Biochemist: The target is a bacterial HIT domain-containing protein.

Target sequence: MSVEIFNGTMQKFGAPDTVICQFQYWSVLLRPAQLTLGALVLVAHEPVQSFSALSSTSFAELQIVTGKIDTALKKAFQYDKLNYLMLMMVDPDVHFHVIPRYAQAREFAGKTFLDAGWPGVPDFSRINETDKEMNQQIIEHLISCWECS

Starting binder: SMFYELILETLERFYDEETAKKIVEKVRKAIEKGLPKVTFQAPKSKYGRYLNRSIIARSDDGIIVRMIFKPDGTVEIIIRKQ

Backbone model:
Amino acid sequence: MSVEIFNGTMQKFGAPDTVICQFQYWSVLLRPAQLTLGALVLVAHEPVQSFSALSSTSFAELQIVTGKIDTALKKAFQYDKLNYLMLMMVDPDVHFHVIPRYAQAREFAGKTFLDAGWPGVPDFSRINETDKEMNQQIIEHLISCWECS
Amino acid sequence: SMFYELILETLERFYDEETAKKIVEKVRKAIEKGLPKVTFQAPKSKYGRYLNRSIIARSDDGIIVRMIFKPDGTVEIIIRKQ
């Protein structure tokens, strides 16, 4: 038997279909708009509206979750840098955009992926166009690189 | 049963014990009566606002309970059996 929880932010980012992994206090989703290859959304489960309002247990788990993200993305796509961005404007739940950064183009599943903002900040206006099938291939590859706890 | 206890423990993260028990009882009665859908109003969560999330519980014998908590306080419980 199981229970799954999807807040409004997770639903906006395509849960359950985009889910990579769910923890007790955090969920990891593939970002549907692939700003860069492997871009994710990391969403807190606690229904608080500010980062500092999360419980100590949420912060403790965040260390574990971000470690697993870093390792899985490095194995999957060999990013050059990794950016965690908290830009909470429209979506009220605490979340990060997790953006792998690439100095050079990457090939995946027959498509070339660019990091249009490199070496500057991530450029949310210039995304890599992907469909659900491409996103599912990215999800499956990333899950295959994920180390279970 | 352990299924209802799991739902209760999950709901207690967001509601006081009395409210969580009332919601679980609505799920139990809907399952016992074979109702595919029940709708009701819930109070604000422990955080002072309506919960606004989906909670999906799956039993070992194939019952799926979808609890949709809306921003206006409406809750929809949808029950399916595989």

All structures and binding effects here are model predictions, and experiments might show something different.

Compared with the starting design, does a version with L6M, N52I and I56L bind better?

Structural biologist: No, predicted binding declines sharply. The binder's first helix uses L6 to cover target M1, S2 and V3, while loop residue N52 grazes target N7 and G8. I56, on the binder's second strand, pairs backbones with target E4 and rests against target F6. The variant has no reliable docked position, and no single edit can be blamed yet.

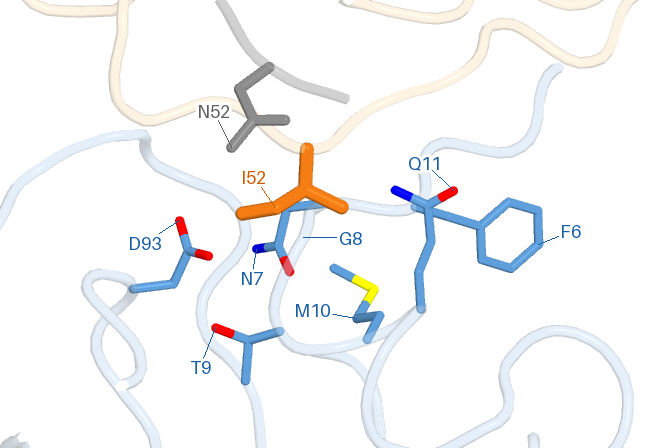
N52I is overlaid on the starting pose near target F6, N7, G8 and Q11, with the old side chain gray, the new one orange and target residues blue. Throughout, dashed lines are the polar contacts of just the one model drawn; some don't hold up in repeat predictions, and the text doesn't count them.

Biochemist: If we introduce M2V, I55K and R58L, should we expect an improvement?

Structural biologist: No, expect a steep decline. Binder M2 and I55 make nonpolar contacts with target M1 and I5, respectively. Binder R58 pairs backbones with target S2 and forms a salt bridge with target E4. The edits shorten one nonpolar side chain, replace another with a charged one and remove the bridge's positive partner. Any of these could explain why the model finds no convincing complex.

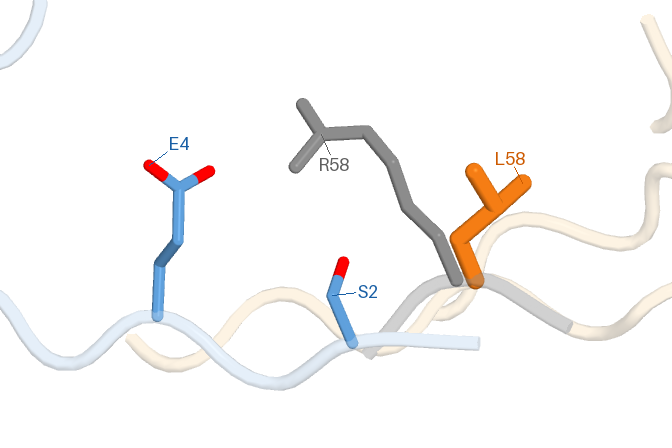
R58L is overlaid on the starting pose beside target S2 and E4.

Biochemist: Is the S54G variant worse at binding than the current lead?

Structural biologist: No, they're predicted to be comparable, so we keep the starting design. Binder S54 hydrogen-bonds to target Q11 and pairs backbones with target F6. Glycine loses the first bond but keeps the second, which needs no side chain. That suggests the bond to Q11 is dispensable.

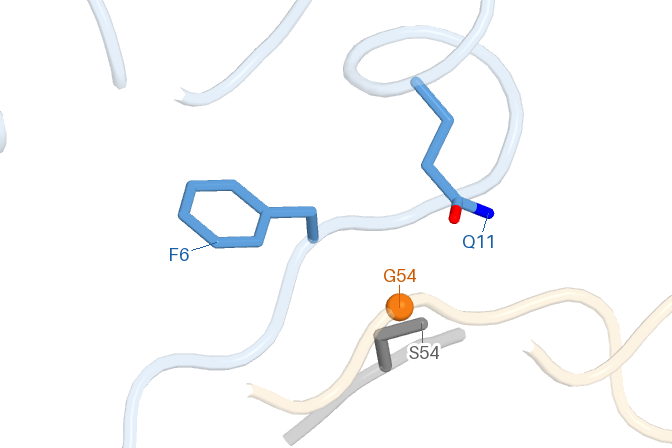
S54G is shown with target F6 and Q11.

Biochemist: After R49V, does the binder hold the target more or less avidly?

Structural biologist: More avidly, the predictions say, and this becomes the current lead. R49, in a binder loop, hydrogen-bonds to the backbone of target P47 and lies against target P47 and Q49. Valine only brushes P47, and binder I55 also loosens its contact with target I5. The contacts don't explain the gain, though a long, flexible arginine may cost more to immobilize than it repays.

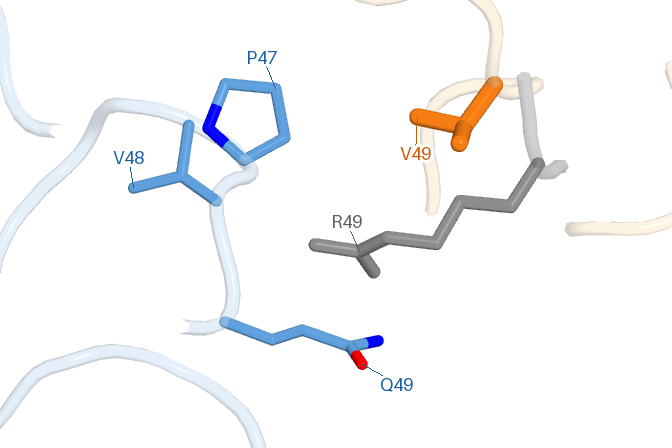
R49V is shown with target P47, V48 and Q49.

Biochemist: Briefly, what do R53N, A57I and S59I do to binding?

Structural biologist: No real effect is predicted, so they aren't kept. All three lie on the binder's second strand. R53 contacts target I5 and N7 and hydrogen-bonds to the backbone of target H45, whereas asparagine keeps only N7. The isoleucines at 57 and 59 turn glancing contacts into fuller ones with target V3 and M1, respectively. Meanwhile, binder L6 loses target S2, and binder D60 no longer nestles against target M1. Gains and losses may cancel.

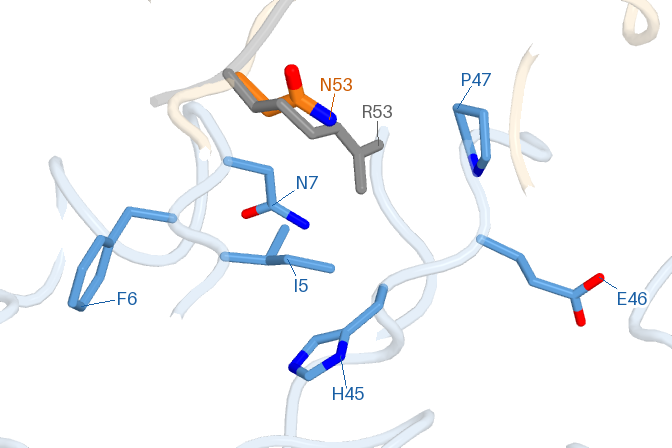
R53N is shown with target I5, N7 and H45.

Biochemist: Against the current lead, does the version with T10V, R13F and I56H bind better?

Structural biologist: No, predicted binding is on a par, and the lead stands. In the binder's first helix, V10 covers target V3 and I5 just as the similarly shaped threonine does. R13 hydrogen-bonds to target H45 and the backbone of target Q24, and phenylalanine trades those bonds for contact with target Y25, H45 and E46. On the strand, H56 preserves the contacts with target E4 and F6, although binder R58 loses its salt bridge to E4. As a set, these exchanges seem tolerated.

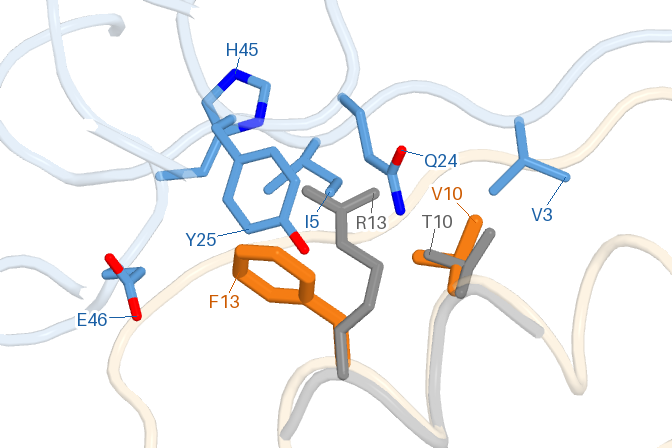
R13F and T10V are shown with target V3, I5, Q24, Y25, H45 and E46.

Biochemist: Should we expect L51P to improve the binder?

Structural biologist: No, expect a decline. L51, in a binder loop, sits against the ring of target P47, a good nonpolar match. Proline makes no lasting contact with the target, and binder F14 loses target I5. Binder N52 gains a backbone hydrogen bond with target G8, but apparently that doesn't compensate. Proline's shorter reach and constrained backbone may both spoil the fit.

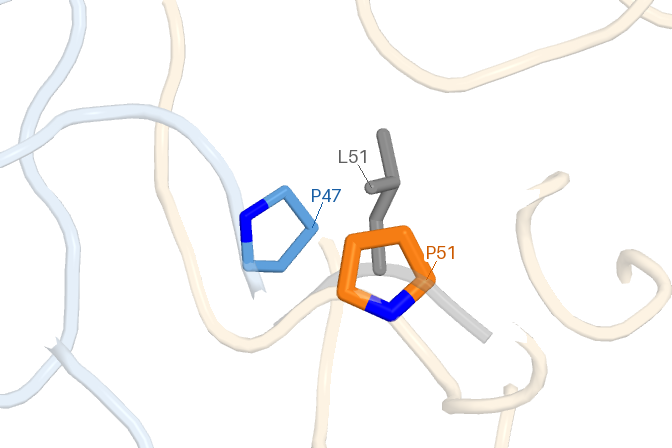
L51P is shown with target P47.

Biochemist: Does I55K by itself bind worse than the current lead?

Structural biologist: Yes, far worse in the prediction, with no dependable binding pose. Binder I55 only skims target V3, E4 and I5. But side chains alternate sides along a strand, so it probably shares a nonpolar face with target V3 and I5, where a charge would be costly to bury. This edit alone could account for the second round's result.

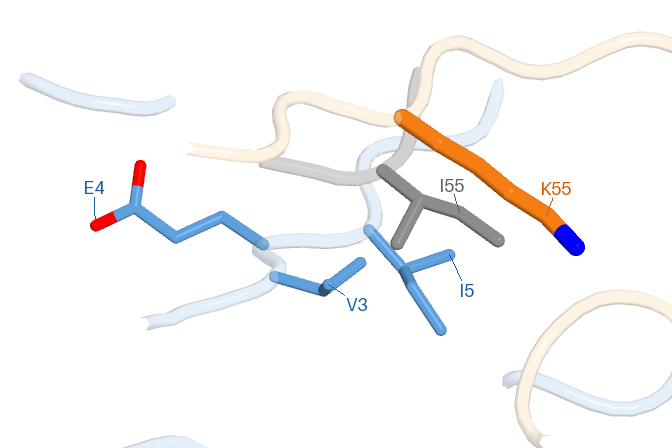
I55K is shown with target V3, E4 and I5.

Biochemist: With A57K, is the target held more or less avidly?

Structural biologist: Much less avidly, it seems, as the model can't place the binder with confidence. Binder A57 lies two residues along from I55, lightly touching target S2 and V3. Isoleucine was tolerated here alongside other edits, so extra bulk alone is an unlikely explanation. Lysine's charge or length is the more plausible problem.

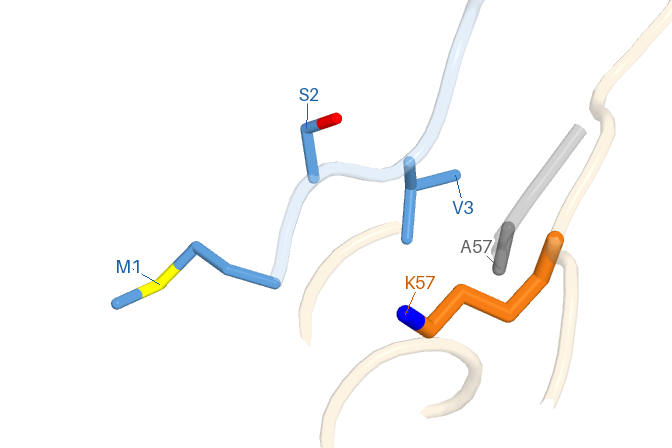
A57K is shown with target M1, S2 and V3.

Biochemist: In short, L51F and binding?

Structural biologist: It severely impairs predicted binding. The binder's leucine fits against target P47, whereas phenylalanine leaves no trustworthy pose to inspect. It is also nonpolar, but its broad, rigid ring may not fit. With proline losing too, this position seems to need a particular shape.

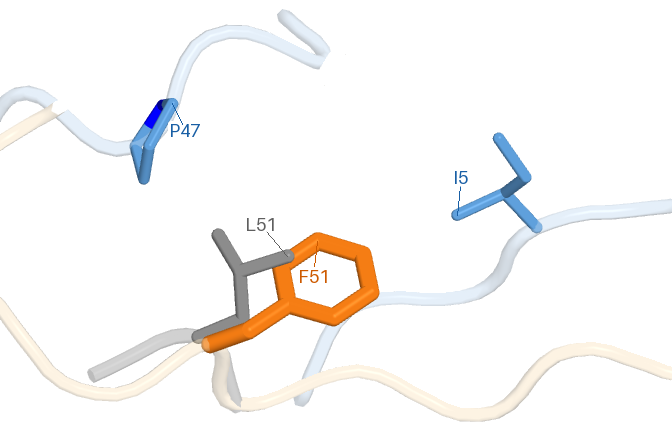
L51F is shown with target I5 and P47.

Biochemist: Does the R53K version improve on the current lead?

Structural biologist: No, computed binding falls a long way. Lysine keeps the charge, the contact with target N7 and the hydrogen bond to the backbone of target H45. It loses target I5, which binder I55 now contacts instead. Asparagine also lost I5 without an overall penalty, albeit with two other edits, so the contacts don't explain a drop this large.

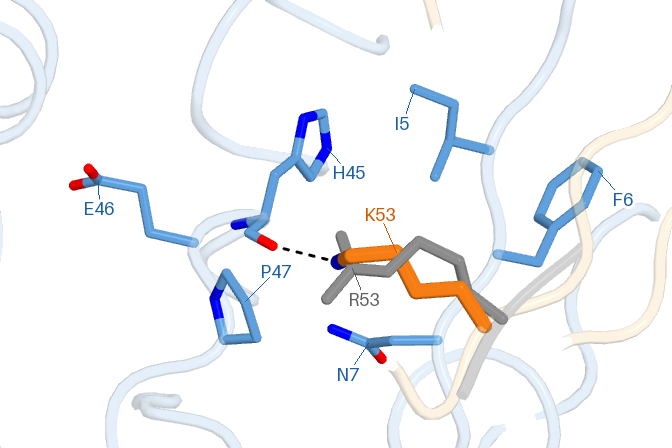
R53K is shown with target I5, N7 and H45.

Biochemist: If we introduce N52I alone, should we expect a better binder?

Structural biologist: No, expect a large decline. The binder's asparagine grazes target N7 and G8, and isoleucine grazes target F6 and N7, a shift too small to explain much. Asparagine can adopt backbone angles that beta-branched isoleucine resists, so it may shape the loop leading into the binding strand. This edit could also have been enough to sink the first round.

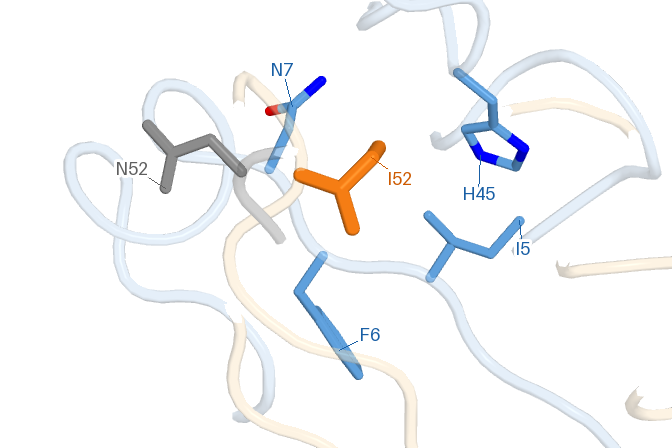
N52I is shown with target I5, F6, N7 and H45.

Biochemist: Is the I56Y variant a weaker binder than the current lead?

Structural biologist: Yes, it's predicted to be weaker. Tyrosine keeps the backbone pairing with target E4 and the contact with target F6. Elsewhere, binder N52 gains a backbone bond with target G8, and binder I55 meets target I5. However, binder R13 loses its snug contact with target Q24, as does binder Y47 with target E46. Since histidine was tolerated in combination, perhaps the larger tyrosine nudges the binder out of position.

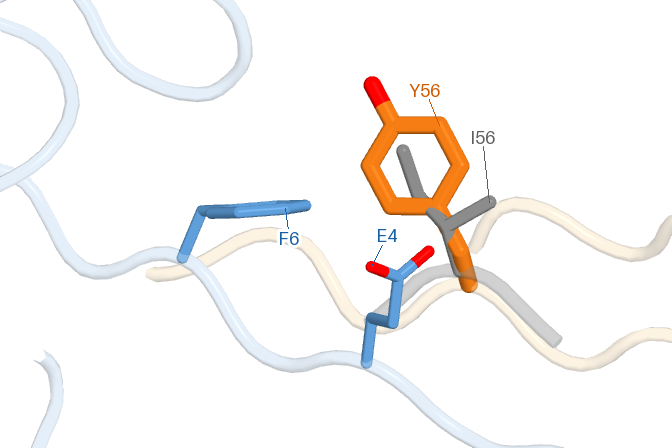
I56Y is shown with target E4 and F6.

Biochemist: After R53L, S54N and R80E, does the binder grip more or less avidly?

Structural biologist: Far more avidly, by prediction, and all three carry forward into the current lead. Binder L53 keeps target N7 while giving up target I5 and the hydrogen bond to target H45. Binder N54 preserves the backbone pairing with target F6. Position 80, on the binder's fourth strand, has no steady target contact with either side chain.

The contacts don't explain the gain, and no edit can take sole credit. An uncharged leucine may suit the face that holds positions 55 and 57, and the charge reversal at 80 might affect the fold or longer-range electrostatics.

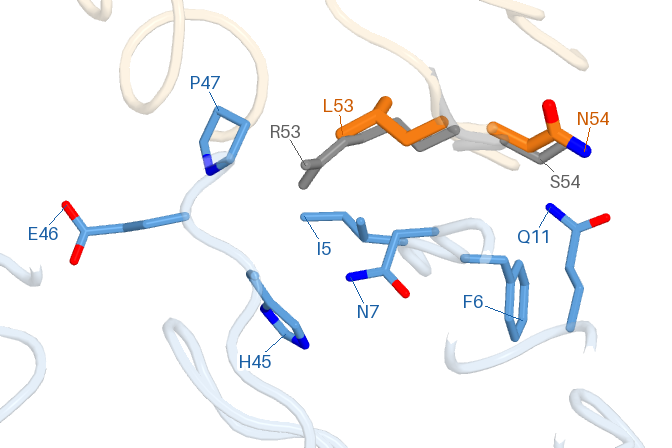
R53L and S54N are shown with target I5, F6, N7, Q11 and H45.

Biochemist: Briefly, S59G and binding?

Structural biologist: No effect to speak of in the prediction, so serine stays. At the end of the binder's second strand, either residue just brushes target M1. Isoleucine was also tolerated in combination, suggesting this side chain matters little.

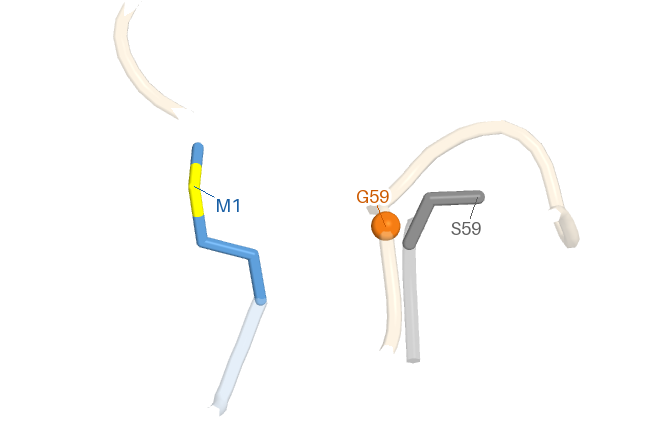
S59G is shown with target M1.

Biochemist: Compared with the current lead, does K44P bind better?

Structural biologist: No, modelled binding drops steeply, and no credible complex emerges. Binder K44 has no persistent target contact, so the effect is probably indirect. Proline restricts the backbone and may distort the binder loop that presents Y47 and L51 to target P47.

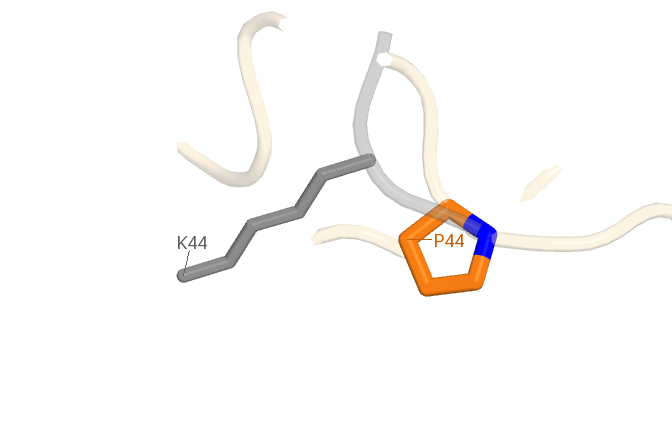
K44P is shown with no target residue close enough to draw.

Biochemist: If we introduce M67I, should we expect the binder to improve?

Structural biologist: Yes, improvement is expected, and it becomes the current lead. Position 67, on the binder's third strand, makes no steady target contact before or after. Yet binder R13 gains a hydrogen bond to target H45, binder N52 pairs backbones with target G8, and binder L53 reaches target I5, while binder T10 loses I5. Isoleucine favors strands and may adjust the sheet behind the interface. The G8 bond also appeared in weaker variants, so it is no guarantee of a gain.

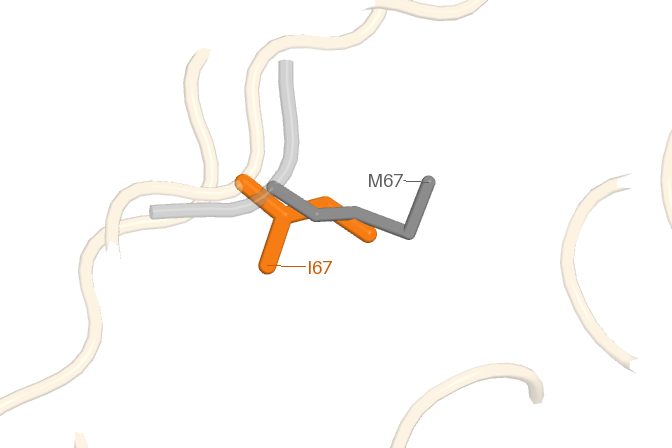
M67I is shown with no target residue close enough to draw.

Biochemist: Which design is best overall?

Structural biologist: This one, carrying R49V, R53L, S54N, M67I and R80E. It is predicted to bind far better than the start, with a confidently modelled interface.

Final binder: SMFYELILETLERFYDEETAKKIVEKVRKAIEKGLPKVTFQAPKSKYGVYLNLNIIARSDDGIIVRIIFKPDGTVEIIIEKQ

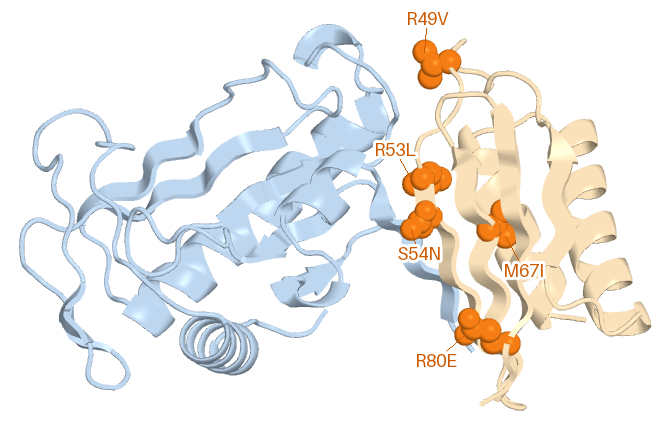
The final complex is shown with the target pale blue, the binder pale orange and side chains that differ from the start as orange spheres.

Biochemist: So what does this target want from a binder?

Structural biologist: The predictions favor a strand laid along the target's N-terminal strand. Binder N54, I56 and R58 pair backbones with target F6, E4 and S2, with binder N52 and D60 adding hydrogen bonds at either end. Largely nonpolar helix residues, binder M2, F3, L6, T10 and F14, cover the target from M1 to I5. Binder Y47 and L51 join F14 around target P47, while binder R13 supplies hydrogen bonds to target Q24 and H45, though these appear replaceable.

Within the binder, the predictions favor valine over arginine at 49, leucine at 51, asparagine at 52, uncharged side chains at 55 and 57, and isoleucine at 67. Leucine at 53 is favored as part of a set with N54 and E80, while 54 and 59 tolerate glycine. They argue against lysine at 53, 55 or 57, proline at 44 or 51, isoleucine at 52, phenylalanine at 51 and tyrosine at 56.